The target is YxbG, a putative oxidoreductase from Actinomycetota; the sequence may cover just one domain. Its site is built mostly from helices and loops, mixing aromatic and aliphatic side chains with serines and charged residues.

Target sequence: MLQNKVALVTAGASGMGRAGAERFAEQGAFVYVVDRDEEATRAVVDGIREKGGQATGIVADVRDLDALKDVAGQVQREHGVLHVLYNNVGIPGAAGLDLSQEEWDALIEINARASFYLTHYLTDLLKAADGASVIFKSSSSGLVGSPWSPLYSFTKGGLIALVRSLALAFAADKIRVNAIAPGSVETPGLPGFFRASPEEVEERKQAFFAQIPMGRASQPEEVAGVALFLASDLSSYVTGITIPVDGGLTAK

Starting binder, a nanobody: QLQLVESGGGLVQAGGSMRLSCAASGTIENVYMGWHRQAPGKQRELVARIFDDYDFQDDSVKGRFTISRDNTKNTVYLQMNSLKVEDTAVYYCAAQLSVFEDIDFGPVDYWGQGTQVTVSS

This is the structural model for those sequences.
Amino acid sequence: MLQNKVALVTAGASGMGRAGAERFAEQGAFVYVVDRDEEATRAVVDGIREKGGQATGIVADVRDLDALKDVAGQVQREHGVLHVLYNNVGIPGAAGLDLSQEEWDALIEINARASFYLTHYLTDLLKAADGASVIFKSSSSGLVGSPWSPLYSFTKGGLIALVRSLALAFAADKIRVNAIAPGSVETPGLPGFFRASPEEVEERKQAFFAQIPMGRASQPEEVAGVALFLASDLSSYVTGITIPVDGGLTAK
Amino acid sequence: QLQLVESGGGLVQAGGSMRLSCAASGTIENVYMGWHRQAPGKQRELVARIFDDYDFQDDSVKGRFTISRDNTKNTVYLQMNSLKVEDTAVYYCAAQLSVFEDIDFGPVDYWGQGTQVTVSS
Repeated sequence: MLQNKVALVTAGASGMGRAGAERFAEQGAFVYVVDRDEEATRAVVDGIREKGGQATGIVADVRDLDALKDVAGQVQREHGVLHVLYNNVGIPGAAGLDLSQEEWDALIEINARASFYLTHYLTDLLKAADGASVIFKSSSSGLVGSPWSPLYSFTKGGLIALVRSLALAFAADKIRVNAIAPGSVETPGLPGFFRASPEEVEERKQAFFAQIPMGRASQPEEVAGVALFLASDLSSYVTGITIPVDGGLTAK
Repeated sequence: QLQLVESGGGLVQAGGSMRLSCAASGTIENVYMGWHRQAPGKQRELVARIFDDYDFQDDSVKGRFTISRDNTKNTVYLQMNSLKVEDTAVYYCAAQLSVFEDIDFGPVDYWGQGTQVTVSS
């Protein structure tokens, strides 16, 4: 579905980003895996290559805008084109309003500013593709109210508005811009904490699953399937929207 | 239940250094870990927090205190340098669950018992 296409995935070394990078490579794309974790980045790239795919790792901290310019420079030198940009990077927020200035800055810089400027620095490469797709990762917390992490919701809601604006601004350039809003997503690292407090964890899991119409969390690969749809020509007339991937959570 | 045990507090001269440790009874991966302090007659206040590779220090301690973690030991550290008399407080380790990605169960605060830090002039 992505033969001969060049893709870039931010925070591509773990979770949903890894699943997206692996899915794009499986479908024939050359994948740039951008992540700050050097060891995890190497592992994902090696795994893609072992399966006959093509990938390169770029170790970068997305809070460093000069590093993001260097990412764009590398793609320019090595391919001169970018067909798919998956802006997956983000971190959760601490609960409430009692955040240090550094925490506030970090969430804005990672969850919003990084993807904004990376898209900017890659714009000429996206135009060169003559049919590119830009994907932002929002959240169910950006679609509906959540009382727990207001700053996180602010950053993810802002991406929904940004997607609409960029979709209109880039339409004449044949660049589609969309978002994915995941709900609950299983991650490999999460169970360790829950194992330490099994009774409390089990109660919270059951209450949580009861809220989801499909009765379970998604797997990262299920989010990657929607990212693949948005990256491919199957979505050639889709731009400016946000797709909930949440088991019906926000439909109720 | 997640249990947090602080250690490393005590008496120190102004300008000195001290390291606090917080041992958790379970993994600290995907958990916001932090240090708070409460000076006599004051409200408890945030000192530092860490999540994954992202560490944050309050402006009052920035450049002097560093939070770090060791996931293999499920331990969080607060390295305190250039200590001042106004840093005198009970220091508490805290954990906040970051439950599932993009879903928020609400904060779950676990607190240690606290360790006294006293900075003498």

Numbering is sequential along each chain and follows no antibody scheme. No experiment stands behind these structures or binding outcomes; all are computed predictions.

## Positions 97 and 104

Problem: Assume leucine 97 to valine and aspartate 104 to leucine are introduced in the binder's CDR3. Is binding predicted to drop?

Solution: No, it is predicted to rise. Position 97 loses target Phe193, while position 104 trades a hydrogen bond to target Ser146 and packing with Trp148 for target Gln211 and Leu249. The pose also shifts, and binder Asp102 bonds to target Ser184, so neither swap earns sole credit. This variant becomes the incumbent, the design on which further swaps are made.

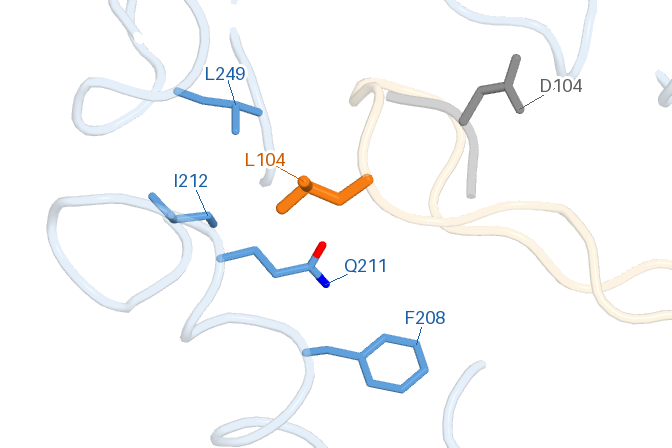
Aspartate 104 (gray) to leucine (orange) beside target Gln211 and Leu249 (blue), with the old binder laid onto the new pose. The close-ups each come from a single predicted structure, whose polar contacts are dashed; the text counts only contacts that most of the models share.

## Positions 99 and 108

Problem: Say we engineer valine 99 to leucine and valine 108 to leucine into CDR3. Gain, loss, or no real change?

Solution: No real change in predicted binding. Binder Leu99 meets target Leu190 as valine does, and position 108 still lacks a steady partner. The incumbent stays.

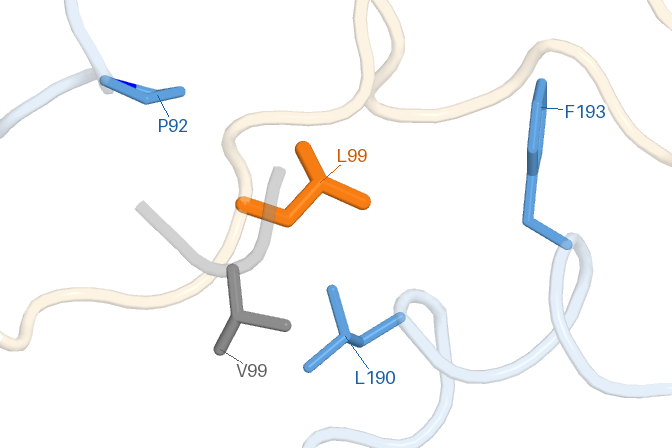
Valine 99 to leucine, with target Pro92, Leu190 and Phe193.

## Positions 29, 32, 49 and 110

Problem: Is binding diminished in the variant with glutamate 29 to glutamine, tyrosine 32 to asparagine, arginine 49 to tyrosine and tyrosine 110 to phenylalanine?

Solution: Yes, predicted binding is greatly diminished, and the swaps are discarded. In the incumbent, CDR1's Tyr32 lies along target Pro92 to Ala94 and bonds to the backbone, while CDR2's Arg49 forms a salt bridge with target Glu103. Binder Tyr110 meets target Arg195; binder Glu29 has no steady partner. Losing the ring at 32 or the charge at 49 may explain the drop, but the variant cannot be placed reliably.

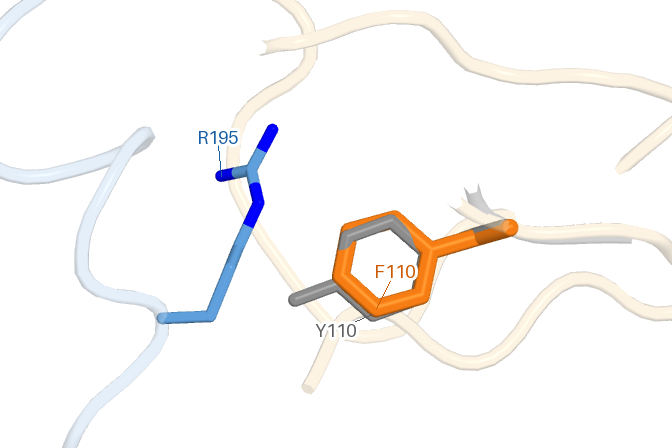
Tyrosine 110 to phenylalanine near target Arg195, with the variant laid onto the earlier pose.

## Positions 96 and 100 to 102

Problem: Statement: glutamine 96 to valine, phenylalanine 100 to valine, glutamate 101 to tryptophan and aspartate 102 to glutamine would impair recognition. True?

Solution: True, predicted recognition is severely impaired, so the incumbent holds. Its Gln96 bonds to the backbone of target Ala95, its Glu101 pairs with target Lys137, and its Asp102 bonds to target Ser184; its Phe100 has no steady contact. Disrupting these polar CDR3 links is a plausible cause, though the variant's pose is too uncertain to show new contacts.

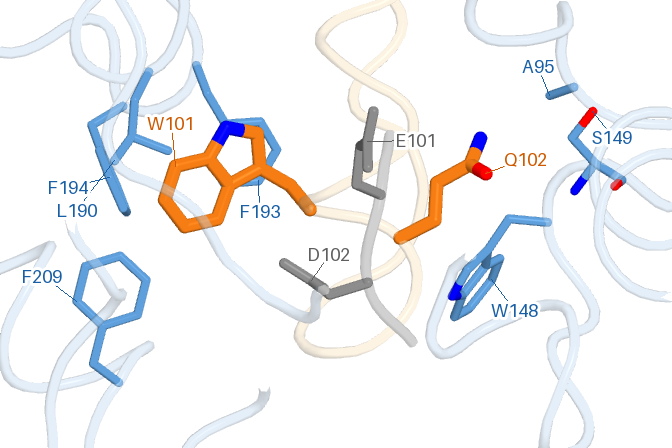
Glutamate 101 to tryptophan and aspartate 102 to glutamine, laid onto the earlier pose, with target Trp148, Leu190 and Phe194.

## Positions 30, 54, 100 and 101

Problem: Does combining asparagine 30 to phenylalanine, tyrosine 54 to glutamine, phenylalanine 100 to isoleucine and glutamate 101 to tyrosine improve binding?

Solution: No, it makes predicted binding worse. Binder Phe30 gains packing against target Pro188 and Gly189, and binder Ile100 grazes the site. However, position 54 loses target Ile110 while bonding to Arg63, and position 101 trades its salt bridge with target Lys137 for packing against Pro92 and Tyr152. The new contacts apparently fail to repay the losses, and the incumbent remains.

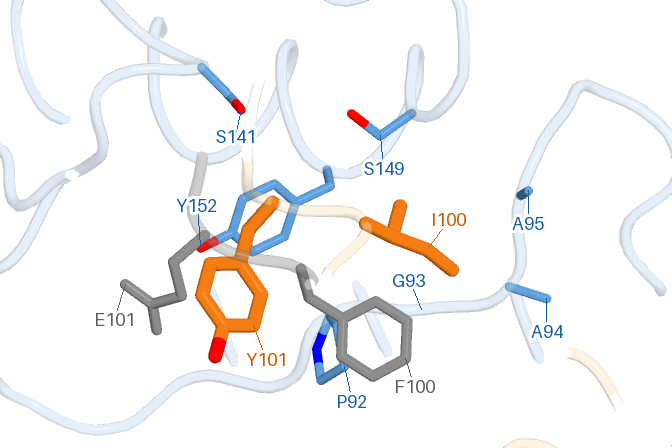
Glutamate 101 to tyrosine and phenylalanine 100 to isoleucine, with target Pro92, Ser141 and Tyr152.

## Positions 51 and 108

Problem: Characterise the binding outcome of phenylalanine 51 to tyrosine with valine 108 to leucine.

Solution: Improved predicted binding, making this the incumbent. Either ring at CDR2 position 51 rests against target Ile91 and Pro92, and the longer binder Leu108 just reaches target Arg204. Elsewhere, binder Val31 gains target Phe193, and binder Glu101 bonds to target Tyr152. Leu108 was part of a neutral pair earlier, which hints at a role for Tyr51, but the local contacts do not explain the gain.

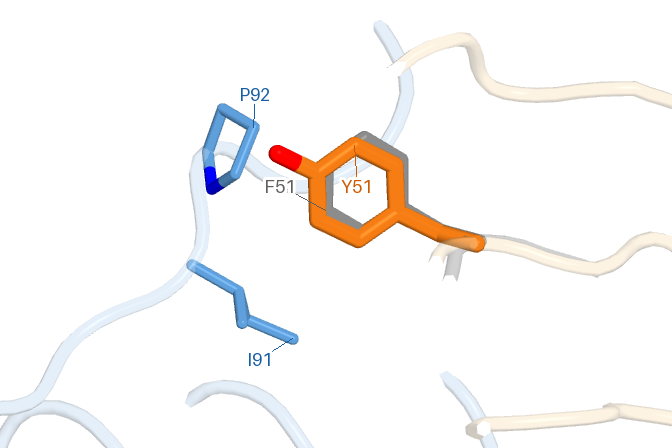
Phenylalanine 51 to tyrosine, with target Ile91 and Pro92.

## Positions 27 and 55

Problem: Assume threonine 27 to tryptophan and aspartate 55 to lysine are introduced. Is binding predicted to drop?

Solution: No, it is predicted to stay level. In CDR1, Trp27 keeps target Gly192 but loses Phe193. CDR2 position 55 only brushes target Glu102 with either charge, perhaps too lightly for the reversal to matter. Neither swap is kept.

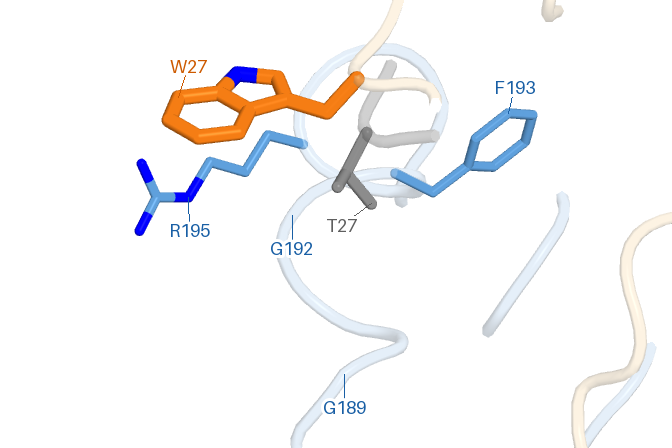
Threonine 27 to tryptophan, with target Gly192 and Phe193.

## Positions 57 and 106

Problem: Say we engineer glutamine 57 to methionine and glycine 106 to alanine into the binder. Gain, loss, or no real change?

Solution: A predicted loss, so the incumbent stays. Position 57 keeps its hydrogen bond to target Glu102, which uses the binder's backbone, and binder Ala106 sits more fully against target Trp148. Framework Lys62 loses its packing with target Glu102, but the contacts give no clear cause.

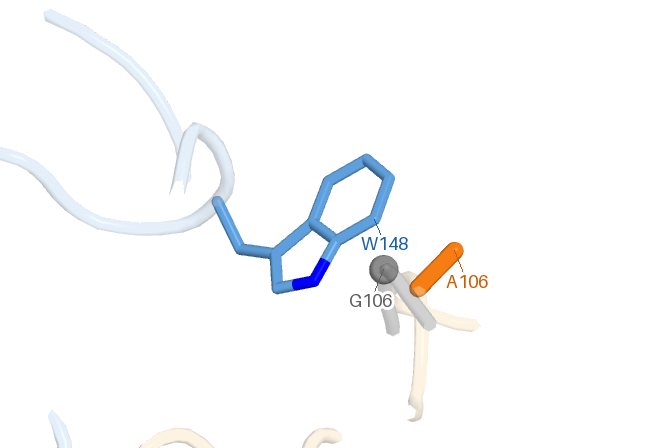
Glycine 106 to alanine, with target Trp148.

## Positions 27 and 104

Problem: Is binding diminished in the variant with threonine 27 to leucine and leucine 104 to glutamine?

Solution: No, predicted binding is undiminished, though no better. Position 27 leaves target Gly192 and Phe193 to skim Arg195. Position 104 exchanges packing against target Gln211 and Leu249 for faint contact with Trp148 and Gln211. Neither original contact seems essential. The incumbent stands.

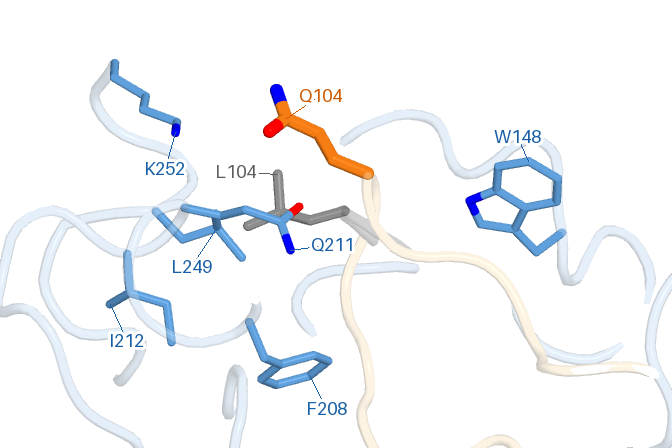
Leucine 104 to glutamine, with target Trp148, Gln211 and Leu249.

## Positions 29, 31, 103 and 106

Problem: Statement: glutamate 29 to aspartate, valine 31 to isoleucine, isoleucine 103 to leucine and glycine 106 to proline would impair recognition. True?

Solution: Not true; predicted recognition stays steady. Both CDR1 positions lose touch with target Phe193. Position 103 moves from a patch including target Ser140, Val144 and Leu249 to target Pro92, Ser149 and Tyr152, while binder Pro106 settles against target Trp148. Gains and losses may cancel, and nothing is carried forward.

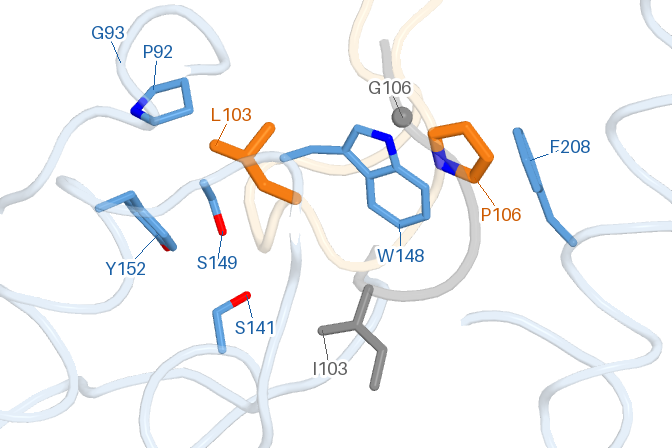
Isoleucine 103 to leucine and glycine 106 to proline near target Pro92, Trp148 and Tyr152, with the old binder laid onto the new pose.

## Positions 98, 103, 104 and 106

Problem: Does combining serine 98 to tyrosine, isoleucine 103 to proline, leucine 104 to aspartate and glycine 106 to glutamate improve binding?

Solution: No, it is predicted to be roughly neutral. Unlike serine, binder Tyr98 bonds to target Gly93, Ala95 and Ser149. Binder Asp104 bonds to target Ser140 and Ser141, and binder Glu106 pairs with target Arg204. Binder Pro103 moves onto target Tyr152, which binder Glu101 releases. The cost of stripping water from polar groups may offset the new bonds. The incumbent holds.

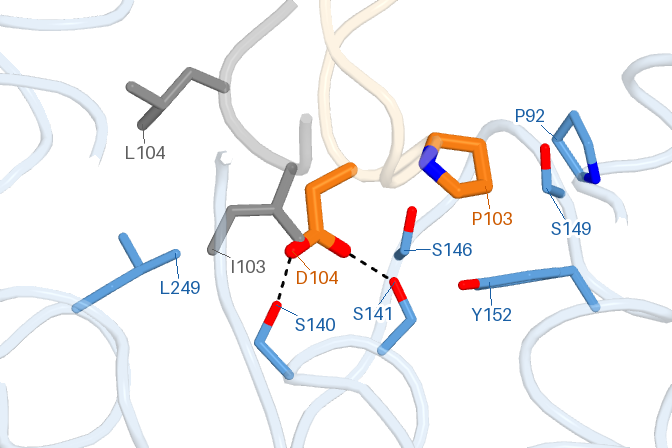
Isoleucine 103 to proline and leucine 104 to aspartate near target Ser140, Ser141 and Tyr152, with the old binder laid onto the new pose.

## Positions 54, 101, 102 and 106

Problem: Characterise the binding outcome of tyrosine 54 to arginine, glutamate 101 to arginine, aspartate 102 to leucine and glycine 106 to glutamate.

Solution: Greatly impaired predicted binding; the variant is dropped. Binder Arg54 lies near target Arg36 and Arg63, and binder Arg101 near target Lys137, so repulsion between positive charges is a likely cause. Position 102 also trades its hydrogen bond to target Ser184 for contact with Phe208, while binder Glu106 leans on target Trp148.

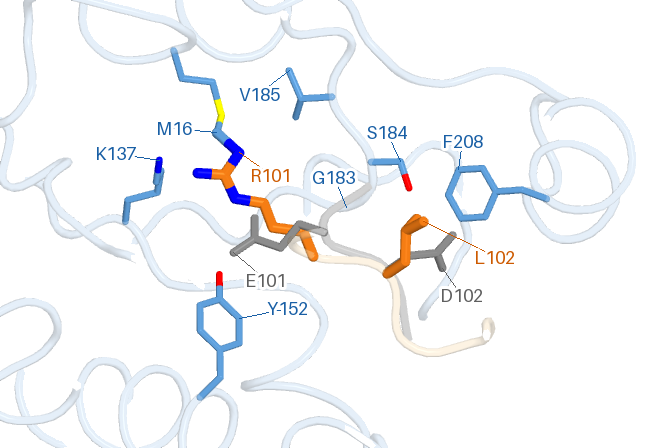
Glutamate 101 to arginine and aspartate 102 to leucine, with target Lys137, Ser184 and Phe208.

## Positions 98, 99, 103 and 106

Problem: Assume serine 98 to tryptophan, valine 99 to leucine, isoleucine 103 to proline and glycine 106 to proline are introduced. Is binding predicted to drop?

Solution: No, it is predicted to rise, giving a new incumbent. Where serine has no steady partner, binder Trp98 nestles against target Pro92, Ala95 and Trp148 and bonds to Gly93's backbone. Binder Leu99 keeps target Phe208 and adds Leu190, Phe194 and Arg204. Binder Pro103 shifts to target Pro92, Ser149 and Tyr152, and binder Pro106 meets target Trp148 and Phe208. Broader nonpolar packing and a stiffer loop may both help, but no swap is isolated.

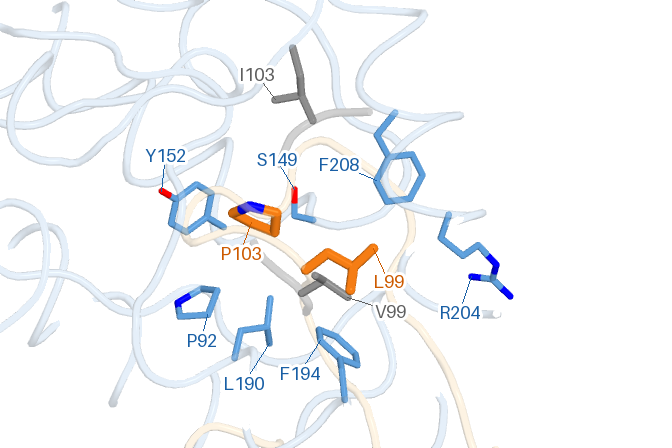
Isoleucine 103 to proline and valine 99 to leucine near target Tyr152, Phe194 and Phe208, with the old binder laid onto the new pose.

## Positions 54 and 57

Problem: Say we engineer tyrosine 54 to leucine and glutamine 57 to tyrosine into CDR2. Gain, loss, or no real change?

Solution: No real change is predicted. Position 54 loses its hydrogen bond to target Arg36 and only grazes Arg63, Ile91 and Ile110, suggesting the ring is dispensable here. Position 57 keeps its backbone bond to target Glu102. The incumbent stays.

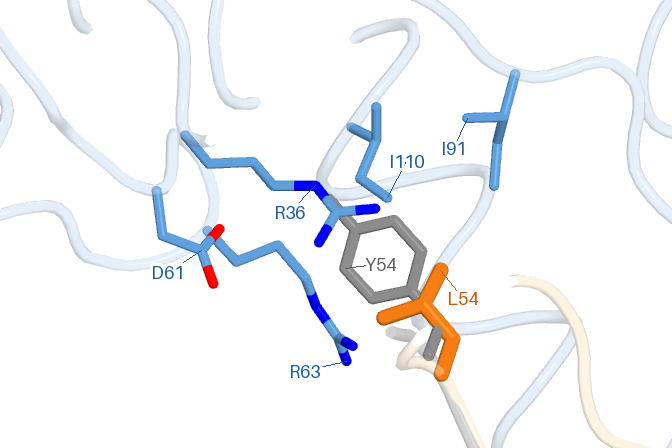
Tyrosine 54 to leucine, with target Arg36, Arg63 and Ile110.

## What the predictions favor

The best design carries Tyr51, Val97, Trp98, Leu99, Pro103, Leu104, Pro106 and Leu108. It is predicted to bind far better than the start, with a confidently modelled interface.

Final sequence: QLQLVESGGGLVQAGGSMRLSCAASGTIENVYMGWHRQAPGKQRELVARIYDDYDFQDDSVKGRFTISRDNTKNTVYLQMNSLKVEDTAVYYCAAQVWLFEDPLFPPLDYWGQGTQVTVSS

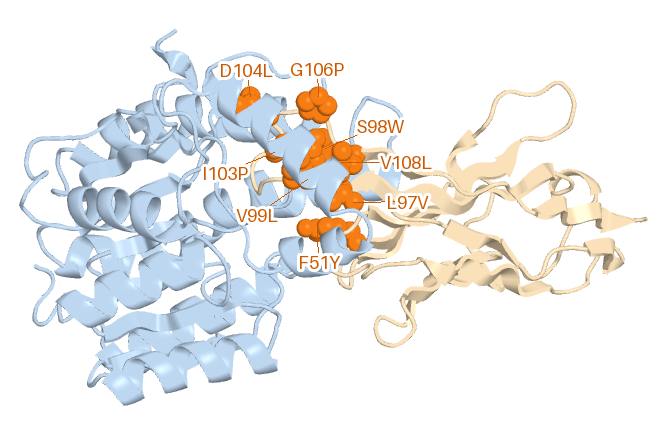
The final complex, target pale blue and binder pale orange, with side chains that differ from the start as orange spheres.

The predictions favor a CDR3 that combines nonpolar packing with well-placed acids. Binder Trp98, Leu99, Phe100 and the prolines at 103 and 106 together cover target Pro92, Trp148, Tyr152, Phe194 and Phe208. Binder Glu101 pairs with target Lys137, and binder Asp102 bonds to target serines.

Outside CDR3, they favor keeping binder Tyr32 against the target backbone at Gly93, and matching charges: binder Arg49 and Lys62 opposite target Glu103 and Glu102, and binder Asp52 and Asp53 opposite target Arg36. Binder positions 27, 55 and 104 appear tolerant.

Judging from combined swaps, the predictions disfavor positive charge at binder positions 54 and 101, loss of the acids at 101 and 102, and removing Tyr32 and Arg49 together.